A tryptophan stands out among the target residues at this site, its broad indole ring accompanied by a short β-strand and a helix rich in small and aliphatic side chains. The target is a DUF2442 domain-containing protein from Pseudomonadota, possibly a single domain of it, and the binder is an 86-residue miniprotein. Every structure and effect described here is a computational prediction, and none rests on a binding measurement.

Target sequence: MTTSVVEFHPRAESVRFTDEELIVALADGRTVTVPLVWFPRLAAATPQERANHELMGDGEGIHWPELDEDLSVAGLLAGPTS

Starting binder sequence: SEINIRYVTFKFRGKRYKVKVAQFFDEESDEYIITFIAYEKDGNGNWIPILSAVLPVTEEDFREKLAEYVDLFILLLMAYVEALDQ

The predicted pose of the binder on its target:
Amino acid sequence: MTTSVVEFHPRAESVRFTDEELIVALADGRTVTVPLVWFPRLAAATPQERANHELMGDGEGIHWPELDEDLSVAGLLAGPTS
Amino acid sequence: SEINIRYVTFKFRGKRYKVKVAQFFDEESDEYIITFIAYEKDGNGNWIPILSAVLPVTEEDFREKLAEYVDLFILLLMAYVEALDQ
């Protein structure tokens, strides 16, 4: 009997914000929600600046050119690094 | 020390799940700790805790492998849910 292996693909498909949260939907069906306060440039940004992002490395990373901010999806799952 | 909390949500077998992931350094035990609490959304829209784990880890794992531990806990959660559904 063969057990199916679930494969995770930590690639962002979409990014959205609430007043307090960064919310990233992943290609594998997971949604990661983190406190926006962890990212001061994003927390201080306008809705237009937040919306101006690009997915990098097939969605493994997210870049906000107007804010000079980069995040990795693996980093969101793991939490802030030094 | 600071406690970093994030949430991972997903659907599995027609139900919704939320996993609270907390990471911190425990000064009493001198250990790096990852904790997981998994919730299932019931028919009334309430989040019901169904599975938890407390995992002391090395500093290296804490800094470099948290995403892998999150993946492993979710795989464990899915296997647990499937076993209950038997």

The tryptophan is the target's W38. In the starting model, the binder's first strand runs past it and pairs with the target strand at T31 and T33. The binder's helix lies against the target's V6, F8 and R30 and reaches L77 and A78. Each mutant is compared with the parent sequence, meaning the best design up to that point.

## Mutant R6→M

The predicted effect of R6→M is strongly negative. In the binder's first strand, R6 packs against the target's W38 and L77 and donates hydrogen bonds to the backbone of L77 and A78, at the end of a helix. Methionine touches V34 and L77 but loses both the tryptophan contact and the hydrogen bonds, for which hydrophobic packing is apparently a poor substitute.

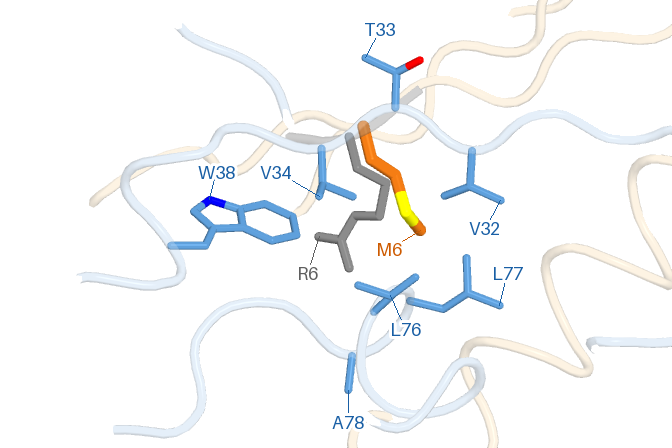
R6→M near the target's V34, W38, L77 and A78, with the old side chain in gray, the new one in orange and target residues in blue. In every panel, a dashed line is a polar contact in that particular model; the text goes by what most predictions agree on, which may be fewer bonds.

## Mutant L75→D

L75→D is far inferior by the score. The leucine projects from the binder's helix onto the target's V6 and F8, whereas the aspartate mutant has no reliable binding pose. Placing a carboxylate against these nonpolar side chains probably costs it its hydration with nothing in return.

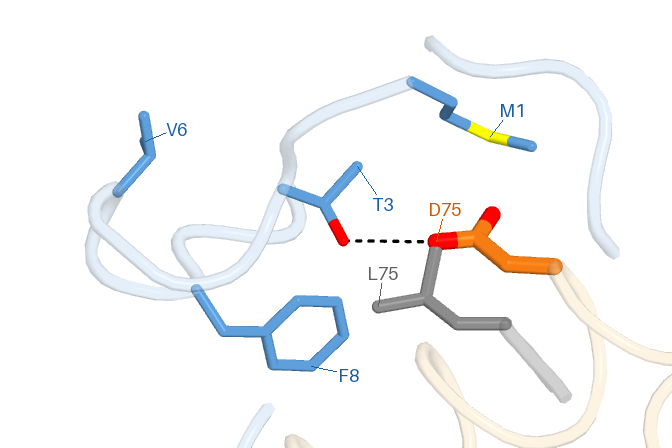
L75→D beside the target's V6 and F8.

## Mutant Y7→M

With Y7→M, the predicted effect is large and negative. This binder strand residue pairs with the target's T33 through the backbone, and methionine keeps that hydrogen bond, so the contacts do not explain the loss. Tyrosine favors β-structure and may help hold the strand in shape.

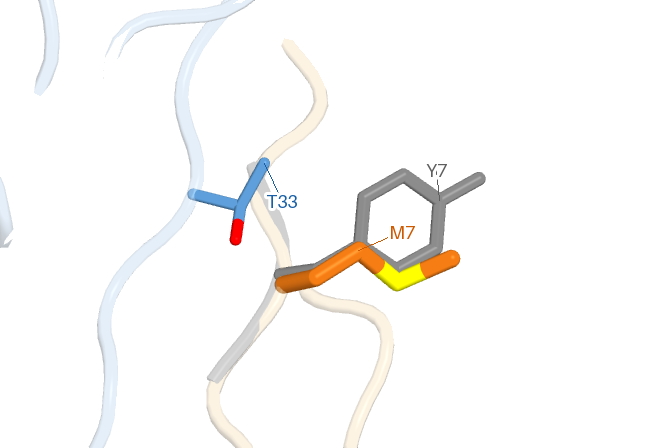
Y7→M opposite the target's T33.

## Mutant T9→I

The T9→I mutant is markedly inferior by the score. The binder's T9 continues the strand pairing with a backbone hydrogen bond to the target's T31, but isoleucine yields no dependable complex. Both side chains are β-branched, which suggests that threonine's hydroxyl or smaller size matters.

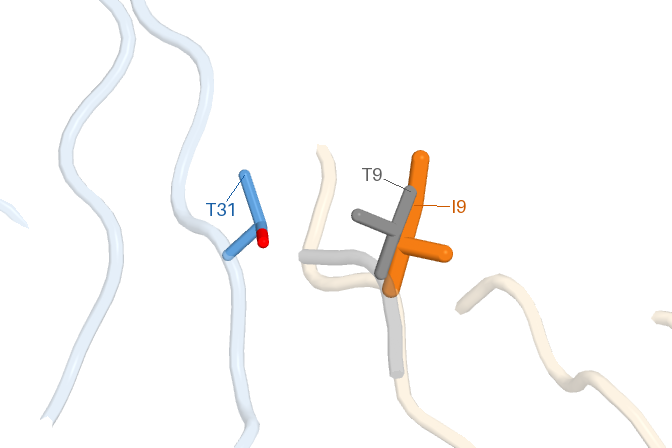
T9→I opposite the target's T31.

## Mutant D71→I

D71→I has a strongly negative predicted effect. From the binder's helix, D71 forms a salt bridge with the target's R30 while resting against F8. With isoleucine, the binder cannot be placed with confidence. A hydrophobic residue might suit the phenyl ring, but it leaves the arginine without its charged partner, which is the likely cost.

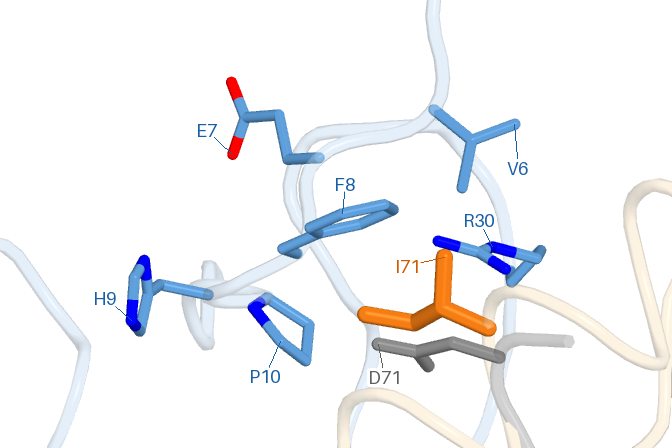
D71→I with the target's F8 and R30 among the surrounding residues.

## Mutant I74→W

By the score, I74→W is much inferior. Isoleucine in the binder's helix packs on the target's F8, while tryptophan instead meets L77 and hydrogen-bonds to its backbone. The pose shifts, and the binder loses the packing of N4 on W38, the pairing of T9 with T31 and the salt bridge from D71 to R30. The indole seems too large to fit without displacing the rest of the interface.

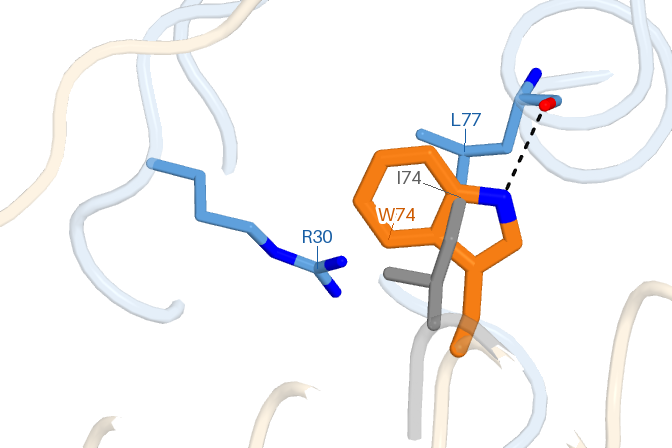
I74→W near the target's R30 and L77, with the old binder laid onto the new pose.

## Mutant Q23→W

The predicted effect of Q23→W is sharply negative. Q23, in the binder's second strand, hydrogen-bonds to the backbone of the target's A78, and no convincing pose remains after the mutation. A rigid ring system may find too little room at the end of the target helix, where a slender, flexible amide fits.

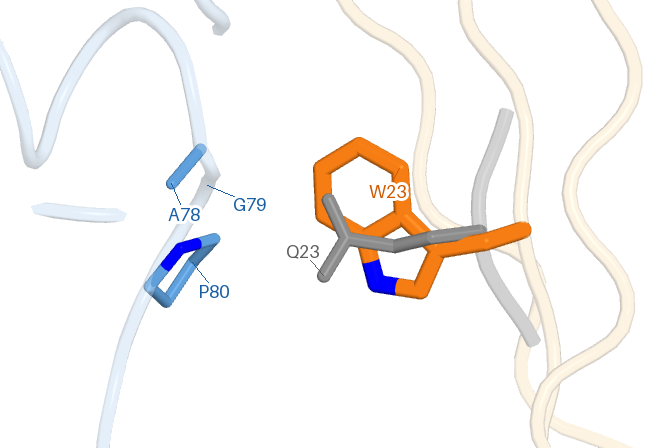
Q23→W near the target's A78, G79 and P80, with the mutant laid onto the earlier design's pose.

## Mutant F10→Y

F10→Y proves far inferior by the score. In the binder's first strand, F10 lies against the target's R30. Tyrosine keeps that contact and adds G29, and the binder's A67 gains a contact with A74. Nothing in these gains accounts for the result, although the position may have little space for anything larger than a phenyl ring.

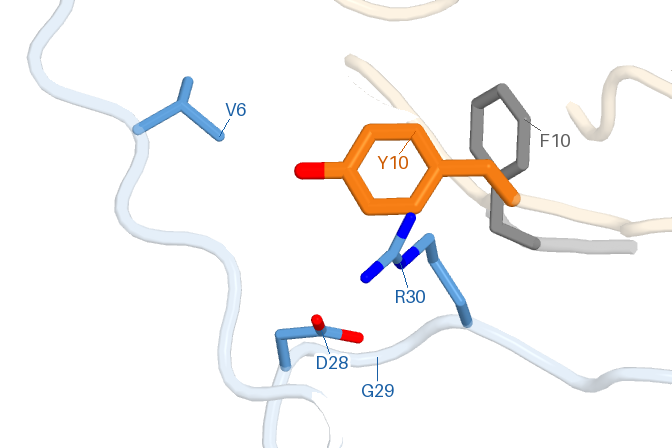
F10→Y beside the target's G29 and R30.

## Mutant R6→E

For R6→E, the predicted effect is heavily negative. The binder's arginine lies on the target's W38 and L77 and bonds to the backbone of L77 and A78, while glutamate gives no trustworthy pose. The C-terminal end of a helix exposes carbonyl oxygens, which favor a positive hydrogen-bond donor and would be expected to repel a carboxylate.

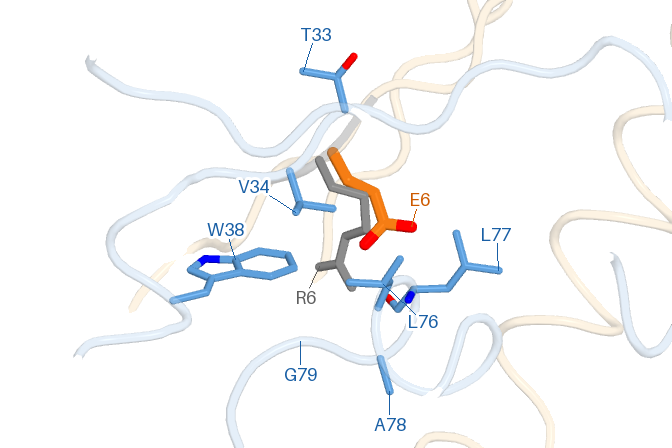
R6→E near the target's W38, L77 and A78.

## Mutant A67→F

The A67→F mutant is inferior by the score. Alanine in the binder's helix touches the target's L77, and phenylalanine retains this contact while also reaching A74. The added packing brings no predicted benefit, perhaps because the two helices approach closely enough to favor a small side chain.

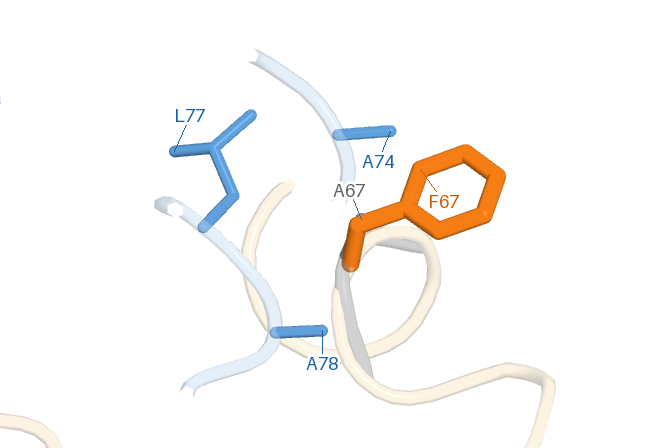
A67→F against the target's A74, L77 and A78.

## Mutant R6→K

R6→K also carries a large negative predicted effect. Lysine preserves the charge of the binder's R6, yet the mutant finds no well-defined pose. Taken with methionine and glutamate, this points to the guanidinium group itself, which can lie flat against the target's W38 while donating hydrogen bonds to the L77 and A78 backbone.

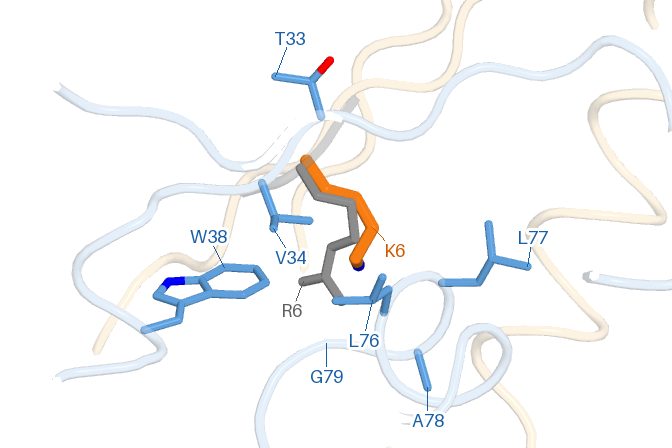
R6→K near the target's W38, L77 and A78.

## Mutant V8→G

V8→G is inferior by the score, and by a wide margin. The valine sits between the binder's two strand-pairing residues and packs on the target's R30. Glycine leaves the binding mode uncertain, plausibly because it removes that packing and loosens the strand where it must stay extended.

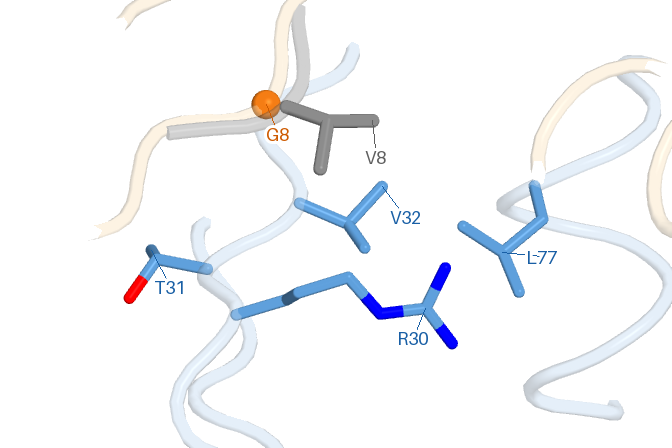
V8→G near the target's R30, T31, V32 and L77, with the mutant laid onto the earlier design's pose.

## Mutant E59→K

The predicted effect of E59→K is positive, and this mutant becomes the parent sequence. Position 59 is in the binder's helix, and neither side chain makes a persistent contact with the target, so direct interactions offer no explanation. Both proteins carry a net negative charge, and the reversal may ease their long-range repulsion.

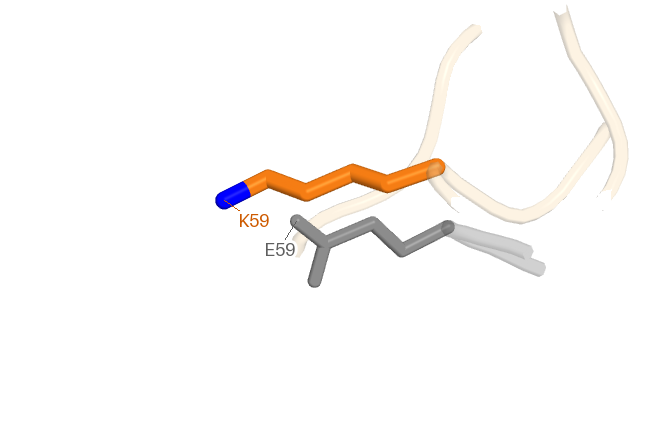
E59→K, with no target residue close enough to be drawn.

## Mutant I74→P

Against the parent sequence, which now carries K59, I74→P is far inferior by the score. The binder's isoleucine packs on the target's F8, but proline gives no credible complex. Lacking an amide hydrogen, it probably distorts the helix that also presents D71 and L75. Like tryptophan, it appears unable to reproduce the fit of a medium-sized aliphatic residue.

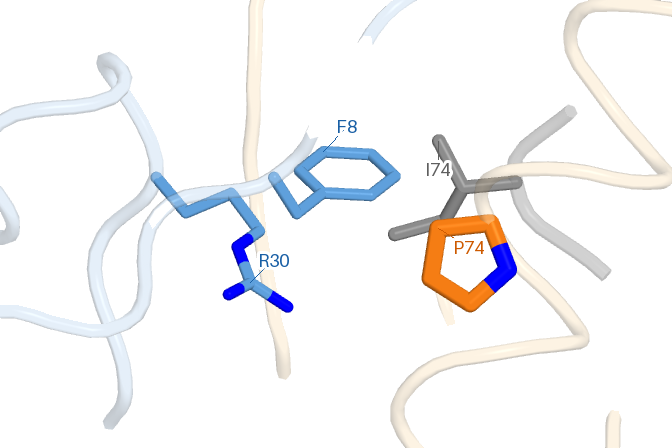
I74→P near the target's F8 and R30.

## Mutant Q23→W with K59

Repeated in the K59 background, Q23→W again has a strongly negative predicted effect. Here the binder's glutamine only grazes the target's A78, yet tryptophan still prevents a reliable pose. This makes bulk a likelier cause than the loss of a hydrogen bond.

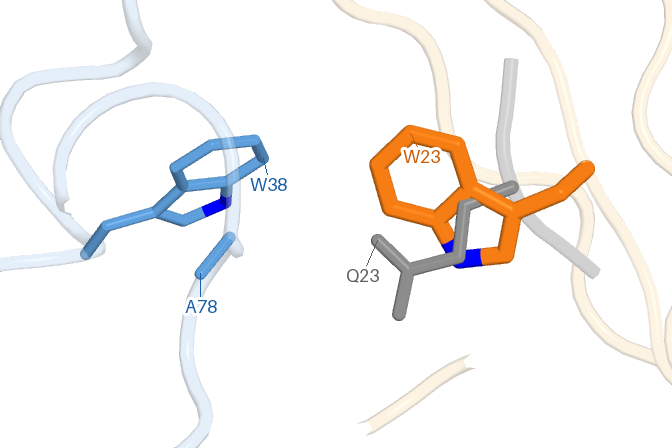
Q23→W near the target's W38 and A78.

## Mutant E82→M

E82→M is greatly inferior by the score. Near the end of the binder's helix, E82 brushes the target's M1 and T3, and methionine makes no lasting contact. Elsewhere, the binder's I74 moves from the target's F8 to V6, while its L72 comes to touch F8. The helix seems to settle less favorably, though the contacts do not show why.

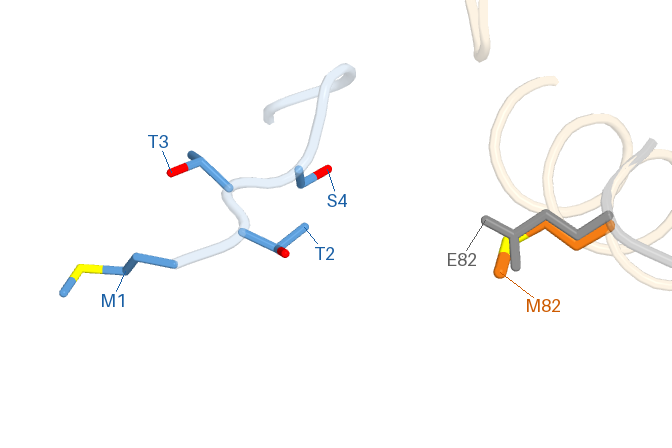
E82→M near the target's M1, T2, T3 and S4.

## Mutant N4→M

N4→M has a positive predicted effect and joins K59 in the parent sequence. In the preceding parent, N4 of the binder's first strand packs on the target's W38 and hydrogen-bonds to it. Methionine gives up that bond and packs on both W38 and P80. A flexible, nonpolar side chain probably suits these two rings better than a short amide does.

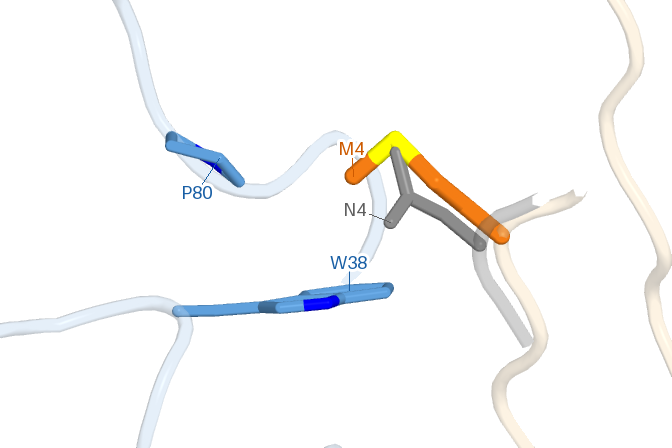
N4→M beside the target's W38 and P80.

## Mutant V70→A

Compared with the parent carrying M4 and K59, V70→A is inferior by the score. Valine in the binder's helix makes only marginal contact with the target's R30, and alanine makes no consistent contact. So small a change hardly explains the result, but valine may also support the binder's own packing.

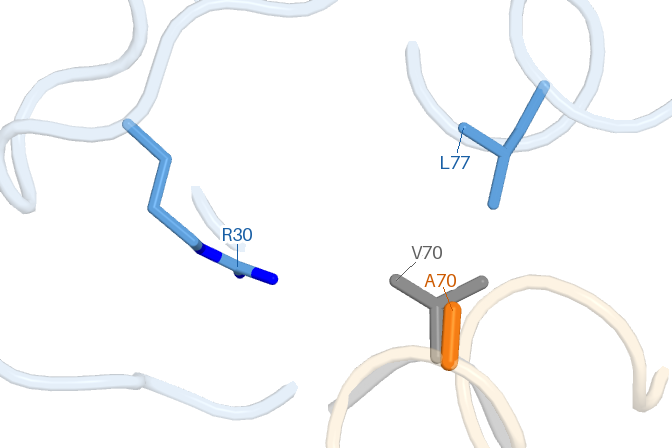
V70→A near the target's R30 and L77.

## Mutant F10→W

For F10→W, the predicted effect is decidedly negative, and large. Tryptophan still packs on the target's R30, but distant contacts change. The binder's F62 and R63 lose the target's A78, and R63 loses its hydrogen bond to the G79 backbone. In exchange, the binder's L66 meets A78 and its E82 bonds to the backbone of S4. As with tyrosine, the larger ring may be poorly accommodated.

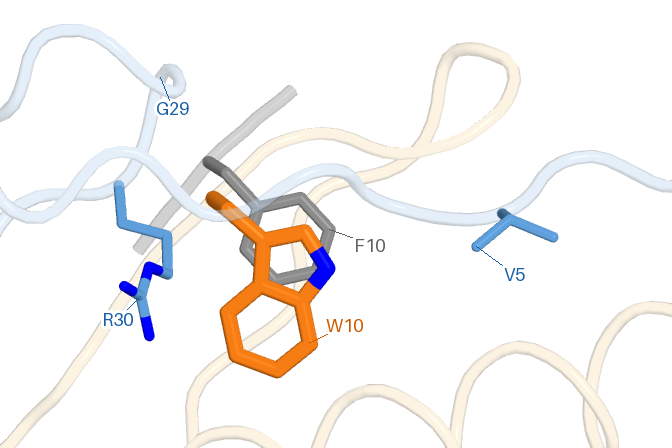
F10→W near the target's V5, G29 and R30.

## What the target favors

The best design carries E59→K and N4→M. It is far superior to the starting sequence by the score, and its interface is predicted with confidence.

Final binder sequence: SEIMIRYVTFKFRGKRYKVKVAQFFDEESDEYIITFIAYEKDGNGNWIPILSAVLPVTKEDFREKLAEYVDLFILLLMAYVEALDQ

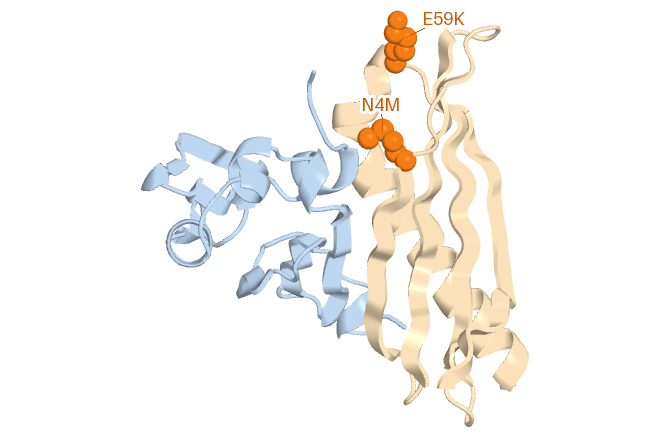
The whole final complex, with the target in pale blue, the binder in pale orange and the side chains that differ from the start as orange spheres.

The predictions favor a binder that pairs a strand with the target's T31 and T33 and lays a helix alongside it. On that strand, position 6 needs arginine to pack on the target's W38 and bond to the L77 backbone, while methionine is preferred to asparagine at position 4, against W38 and P80. Y7 and T9 carry the strand pairing, and their side chains matter even though the bonds are made by backbone.

The target's R30 is best met by the binder's V8 and F10, with D71 supplying the opposite charge. The target's V6 and F8 call for aliphatic side chains, provided by I74 and L75 on the binder's helix. For less certain reasons, the predictions also favor lysine at binder position 59, valine at 70 and glutamate at 82.

The changes to avoid are larger rings at binder positions 10, 23, 67 and 74, a carboxylate against the hydrophobic patch, loss of the salt bridge, and glycine or proline within the contacting strand and helix, respectively. Added contacts alone do not make a better design in these models, which favor side chains that fit while preserving the strand pairing and the interactions of R6 and D71.